Mutating a minibinder against GTP pyrophosphokinase

The target is GTP pyrophosphokinase, with this sequence: MSTLERAIAVAARAHEGQHDKGGAAYILHPLRVMLRVTTPEQRIVAVLHDVLEDSPMTLSDLAREGFALKILAAVQALSRRDDESYEAFVVRVGDDPLARVVKLADLADNSDLSRISIPSPEDIARLARYQQASAYLQALA

The starting minibinder has this sequence: MMTEDERLERKIRYFERFIRYVEERPRRDPGFGGADELHRLLVRLLEAIDRDDDEAIEEILAPR

Predicted starting complex, target first:
Amino acid sequence: MSTLERAIAVAARAHEGQHDKGGAAYILHPLRVMLRVTTPEQRIVAVLHDVLEDSPMTLSDLAREGFALKILAAVQALSRRDDESYEAFVVRVGDDPLARVVKLADLADNSDLSRISIPSPEDIARLARYQQASAYLQALA
Amino acid sequence: MMTEDERLERKIRYFERFIRYVEERPRRDPGFGGADELHRLLVRLLEAIDRDDDEAIEEILAPR
Repeated sequence: MSTLERAIAVAARAHEGQHDKGGAAYILHPLRVMLRVTTPEQRIVAVLHDVLEDSPMTLSDLAREGFALKILAAVQALSRRDDESYEAFVVRVGDDPLARVVKLADLADNSDLSRISIPSPEDIARLARYQQASAYLQALA
Repeated sequence: MMTEDERLERKIRYFERFIRYVEERPRRDPGFGGADELHRLLVRLLEAIDRDDDEAIEEILAPR
């Protein structure tokens, strides 16, 4: 089993039983993000990017699965801290070149209106925040 | 002769087909069991790819 296939298996277990806002299996989101990026490292990070935030798995658990330190650092960077503003989080993500690329893909998938019937005011505010984050990260290129 | 990059891209295309298949499935089959059935299908696909079983892969990804 390749490292990418191992990452997909880990993410599938971590997100088992989780649903997005539309009722679809949550694992589809990391897979779509993986398809938006190009290098093997980017794809592994994309698949794992919500595992620390959305499951009981820890960074130590991911290390035991054999993922490289570069992968672990990027996944950790993509996990927002409890006392961290969204703006501070985005700046910190931008400081990791691997996390930055994956976050741009994540924002693109989260901004896809085709999966939203009628956006609420909360949806519109969230999309504006995502657009600002994307502009910031793109300017760092 | 296929490079390591080409082998990886072939596997990526299997996951792309999987996503498309699953996202279209609720419109075609409203009785589809949702997240639990999708999870089991993904595990079956990963196992088929790991053993290089092209017939199993195509059976999993075939339209129904």

All structures and binding effects described here come from computation, and none has been measured.

What happens with F18→E, given that this phenylalanine in the binder's first helix rests against the target's L31? The mutation is predicted to weaken binding, so the starting sequence remains the working design. Glutamate finds no lasting partner and the binder shifts, with its L46 leaving the target's E5 and I8 while other contacts form. A charged group is probably a poor substitute for a ring lying against leucine.

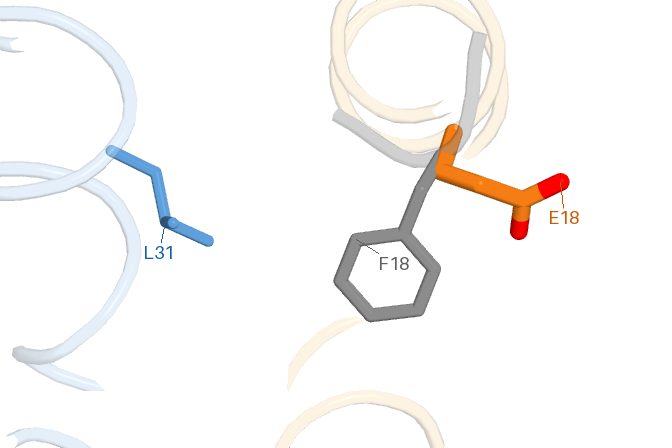
F18→E beside target L31, with the old side chain in gray, the new one in orange and target residues in blue. Here and below, any dashes link polar atoms that lie close in one sampled model; the text counts only contacts that most of the models share.

How about I12→L + L42→M, where I12 in the first helix touches the target's M34 and R43, and L42 in the second touches its I8? This pair is predicted to be harmful and is dropped. The binder cannot be placed with confidence, so there are no contacts to explain the result or single out either mutation.

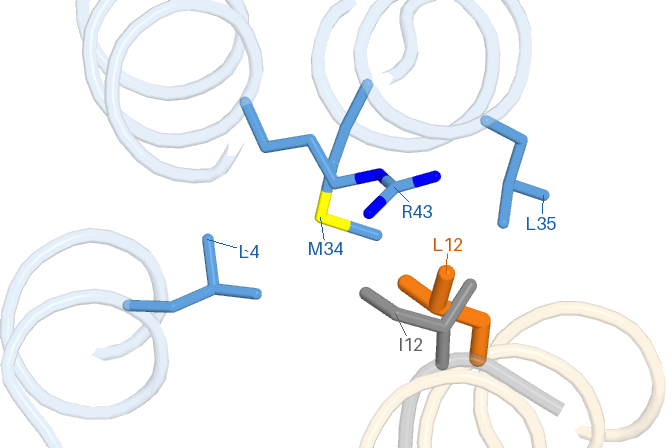
I12→L with target residues L4, M34, L35 and R43.

Neither P26 in the binder's first helix nor D36 in its second has a steady partner on the target, so what does P26→H + D36→R do? The modelled interface improves, and both mutations enter the working design. H26 still has no partner, R36 grazes the target's E16, and the binder's K11 settles against target E5. Trading a negative charge for a positive one near a glutamate may help, as may removing a helical proline, but the two effects cannot be separated.

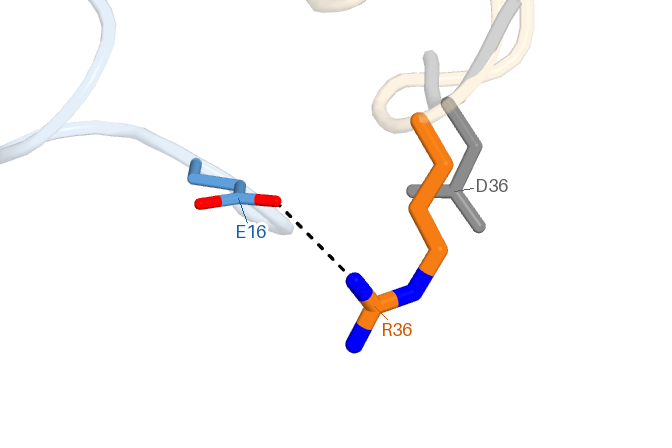
D36→R with the target's E16.

The binder's A35, in the second helix, lies against target G17, H19 and A25, with a backbone hydrogen bond to H19. Further along, D50 touches target M1 and hydrogen-bonds to its backbone. What follows from A35→P + D50→S? Predicted binding hardly moves, and neither is kept. Proline retains the packing, serine only brushes target M1 and E5, and both hydrogen bonds disappear, suggesting that neither is essential.

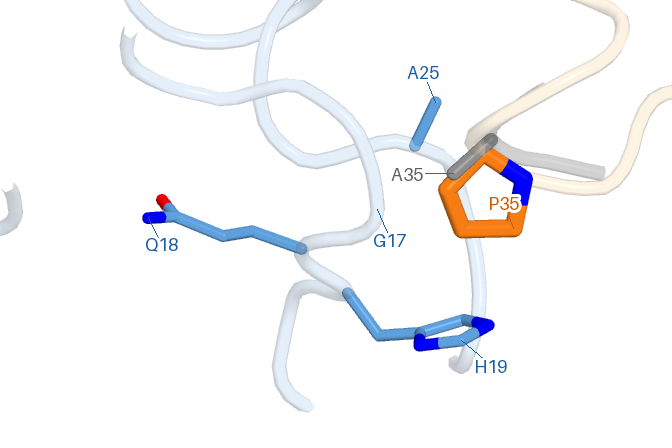
A35→P among target residues G17, Q18, H19 and A25.

And A35→P alone, replacing the alanine that meets that same target loop? It is predicted to be harmless but brings no gain, so alanine stays. Proline, which has no backbone NH to donate, loses the hydrogen bond but adds a contact with target Q18. The packing may make up for the bond.

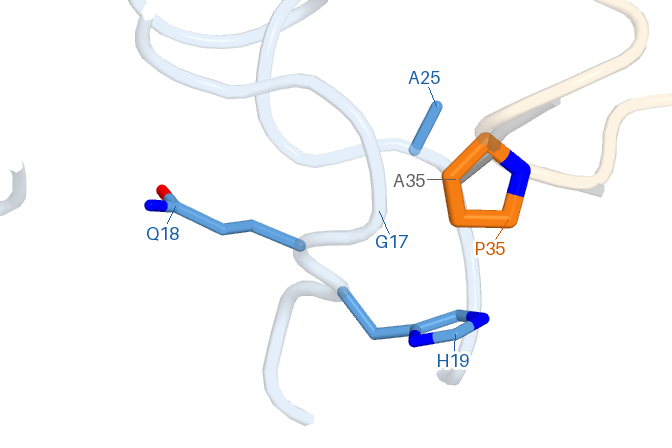
A35→P with the target's G17, Q18, H19 and A25.

What if I19→V shortens a first-helix side chain that touches the target's L31, R32 and L35? This is predicted to improve binding and is carried forward. Valine holds on to both leucines and lets go of R32. Elsewhere, binder L8 reaches target L4, and binder D50 comes near the like-charged target E5. The smaller side chain may let the helix seat better, though these mixed changes give no clear explanation.

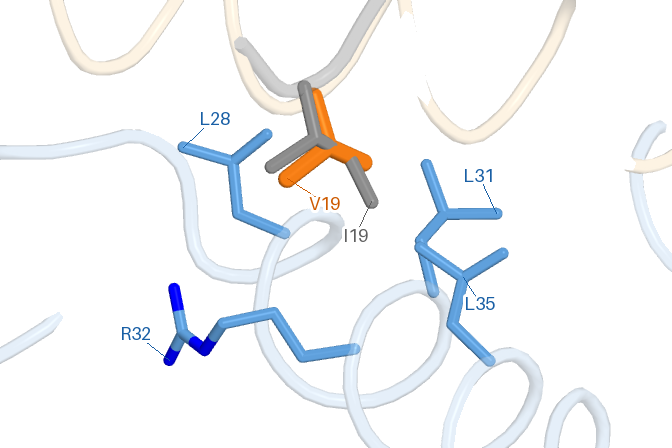
I19→V with target residues L28, L31, R32 and L35.

In the first helix, F15 sits against the target's I8 and M34, so how does F15→L fare? The modelled interface deteriorates, and phenylalanine is retained. Leucine reaches the same partners, and binder H26 now meets target G23. However, binder L8 loses target L4, while binder H39 loses its contact with target E16 and its hydrogen bond to the backbone of A12. The cost may lie in how this particular design settles as a whole.

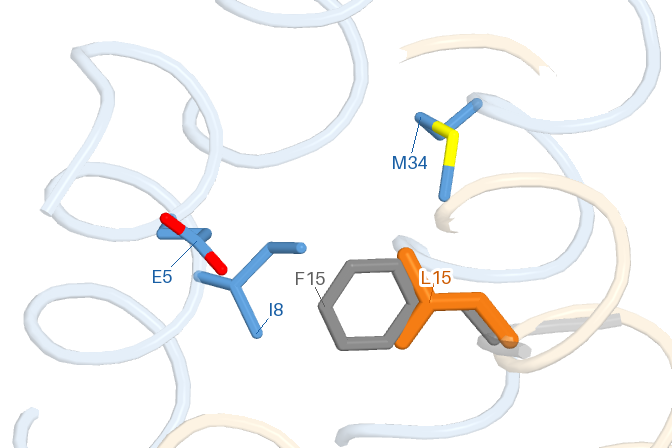
F15→L with target residues E5, I8 and M34.

What comes of L8→Y, early in the first helix, where leucine touches the target's L4 and P40? Tyrosine is predicted to strengthen binding and joins the working design. It keeps both partners and also leans on target R43 and hydrogen-bonds to it. Binder I12 loses target M34, and D50 no longer sits close to target E5. A ring with a polar tip plausibly suits a nonpolar patch bordered by arginine.

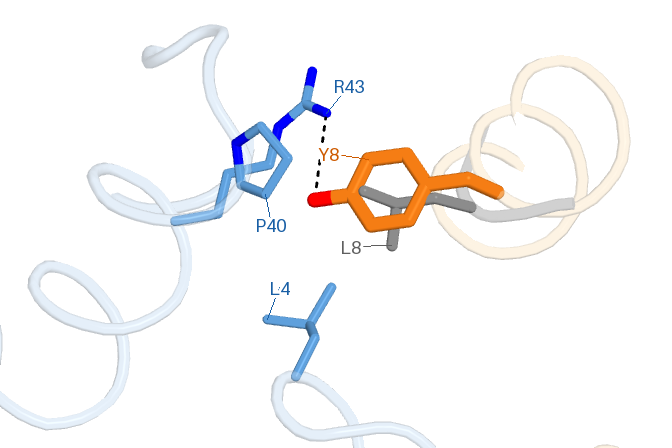
L8→Y with target residues L4, P40 and R43.

In the binder's second helix, L38 touches target A25, I27 and L28, while V43 has no regular partner. What should we expect of L38→V + V43→F? Together they are predicted to boost binding, and both are adopted. V38 keeps only A25, but F43 spreads over target A9, A12 and R13, and binder H39 gains target I27. The newly covered surface is a tempting explanation, although neither mutation is tested alone.

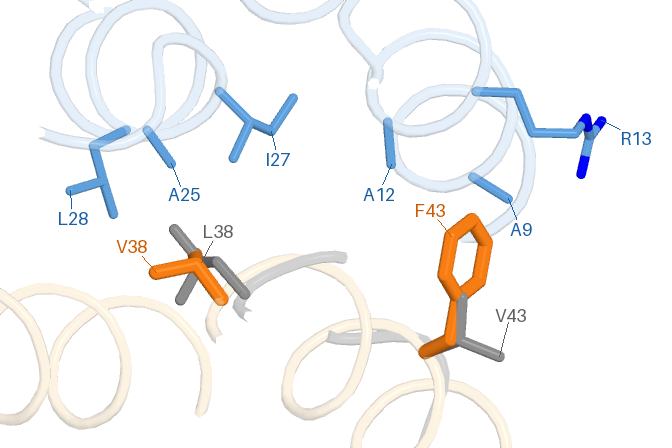
L38→V + V43→F with target residues A9, A12, R13, A25, I27 and L28.

What does F15→L + D50→H do in this setting, changing the ring on target I8 and M34 and the aspartate bonded to target M1? The pair is predicted to be harmless, without benefit, and is set aside. Both new residues keep the packing, though the hydrogen bond to M1 goes, as does the salt bridge between binder E9 and target R43. Leucine's earlier cost therefore seems to depend on the surrounding sequence.

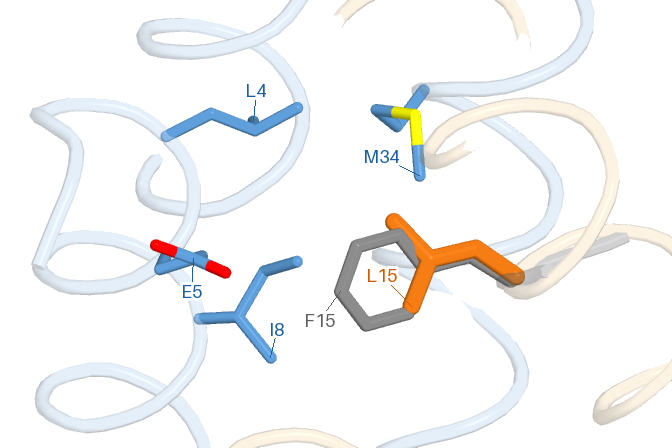
F15→L with target residues L4, E5, I8 and M34.

The binder's loop residue G34 only skims target H19 and A25, and D50 still holds target M1, so how does G34→H + D50→E compare? Predicted binding is about level, leaving the working design as it is. H34 just reaches H19, and E50 reproduces the aspartate's packing and hydrogen bond, so the target probably meets much the same surface.

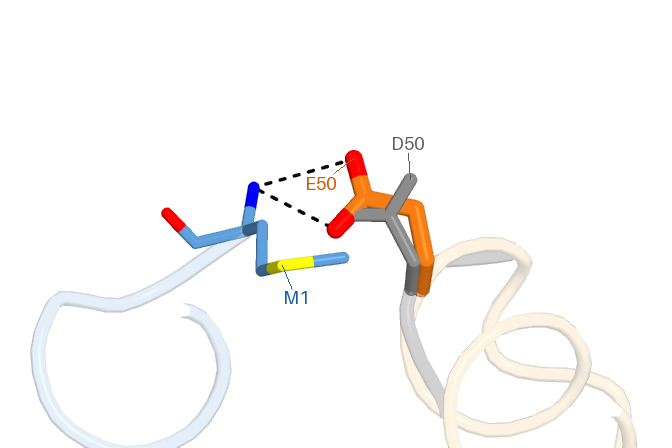
D50→E with the target's M1.

What about D50→H by itself, at that same contact with the target's M1? The modelled interface is about as good as before, and aspartate stays. Here histidine both touches M1 and hydrogen-bonds to its backbone, which suggests that the position has no need of a negative charge.

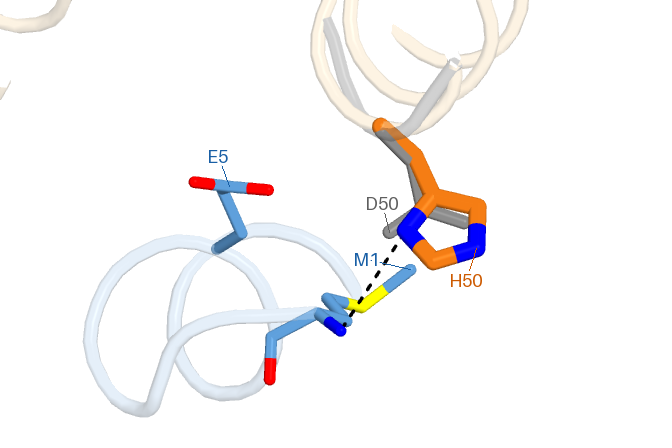
D50→H with target residues M1 and E5.

With binder F18 on target L31 and binder L42 on target I8, where does F18→I + L42→Q lead? It is predicted to impair binding severely and is discarded. I18 makes no stable contact. Q42 still meets I8, but binder H39 loses target A12, hydrogen bond included, and I27. Losing the ring's reach and putting a polar amide on a nonpolar surface could both contribute.

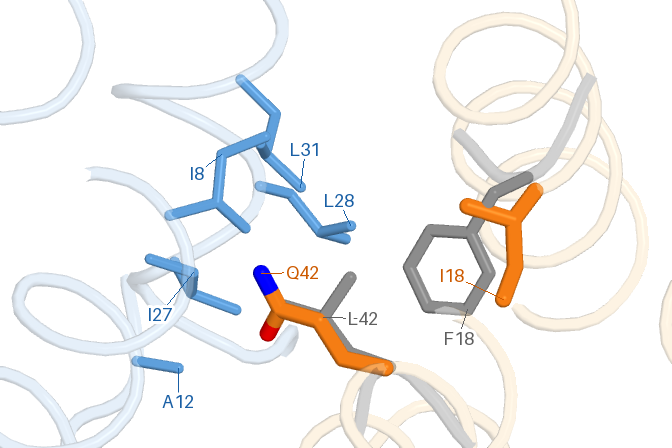
F18→I + L42→Q with target residues I8, A12, I27, L28 and L31.

In the second helix, H39 touches target A12, E16 and I27 and hydrogen-bonds to the backbone of A12. What is the effect of H39→V? Little change in binding is predicted, and histidine remains. Valine keeps A12 and E16 but gives up I27 and the hydrogen bond, and binder G33 loses its backbone bond to target A25. In possible compensation, binder R36 forms a salt bridge with target E16 and touches G17, while binder A35 reaches target Q18.

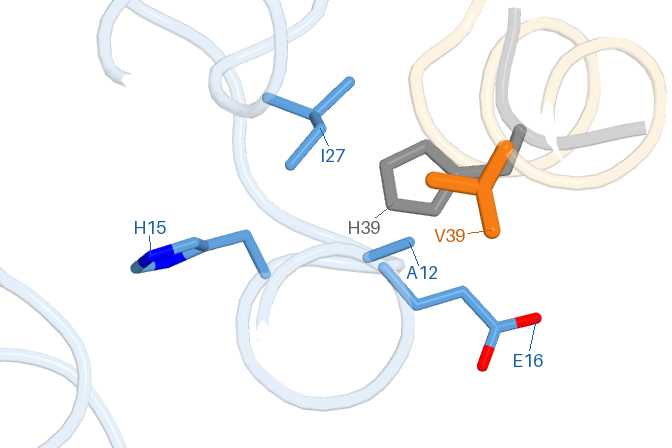
H39→V with target residues A12, H15, E16 and I27.

Binder F15 and L42 both touch target I8, and F15 also touches M34, so what does F15→V + L42→Q bring? The combination is predicted to diminish binding and is not kept. V15 reaches only M34, Q42 stays on I8, and binder H39 trades target I27 for R13. Poorer nonpolar cover of I8 is a likely cause. Both designs containing Q42 fare worse, but neither isolates it.

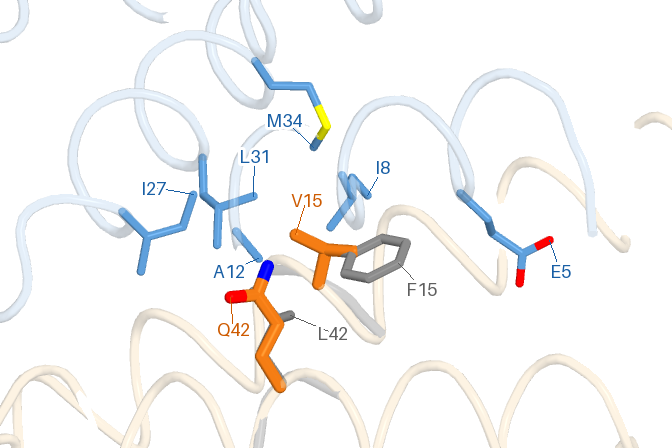
F15→V + L42→Q with target residues E5, I8, A12, I27, L31 and M34.

How does A35→P behave in the current working design, where alanine still lies on target G17, H19 and A25 and bonds to H19? Once again it is predicted to be harmless, and it is not adopted. Proline preserves the packing without the hydrogen bond, so fit seems to matter more here than that bond.

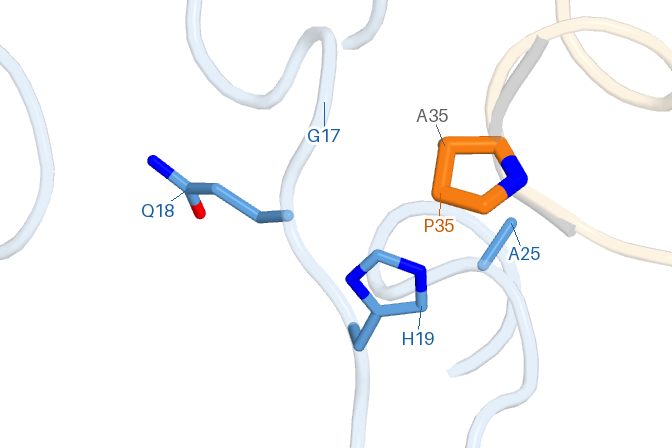
A35→P beside target residues G17, Q18, H19 and A25.

The best design overall carries L8→Y + I19→V + P26→H + D36→R + L38→V + V43→F. Its interface is modelled with confidence, and it is predicted to bind far better than the start.

Its sequence is: MMTEDERYERKIRYFERFVRYVEERHRRDPGFGGAREVHRLLFRLLEAIDRDDDEAIEEILAPR

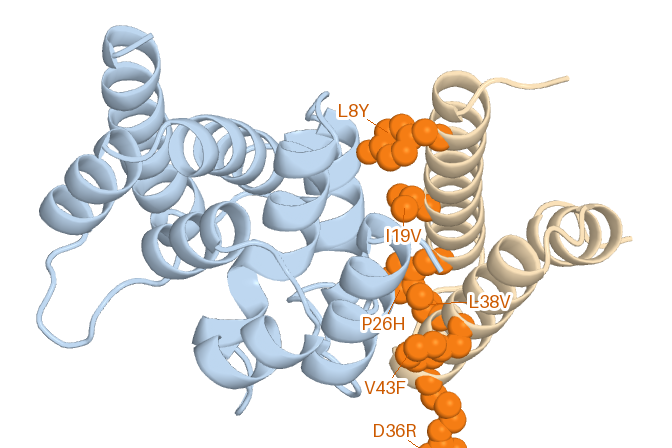
The final complex, with the target in pale blue, the binder in pale orange and side chains that differ from the start as orange spheres.

So what does this target want from a binder? The predictions favor nonpolar side chains along its helices: binder F15, L42 and L46 around target I8, and binder F18, V19 and V22 across target L28, L31 and L35. The clearest individual gains come from a compact valine at position 19 and a tyrosine at position 8 that reaches target R43. Alongside these, binder E9, K11 and E23 form salt bridges with target R43, E5 and R32, respectively, though none is tested by mutation. Aromatic F43 with smaller V38, and H26 with positive R36, are favored as pairs.

Binder positions 34, 35, 39 and 50 tolerate the substitutions tried, even when a hydrogen bond is lost. The predictions argue against replacing the ring at position 18, against combining leucine at 12 with methionine at 42 and, less certainly, against shrinking position 15 or making position 42 polar.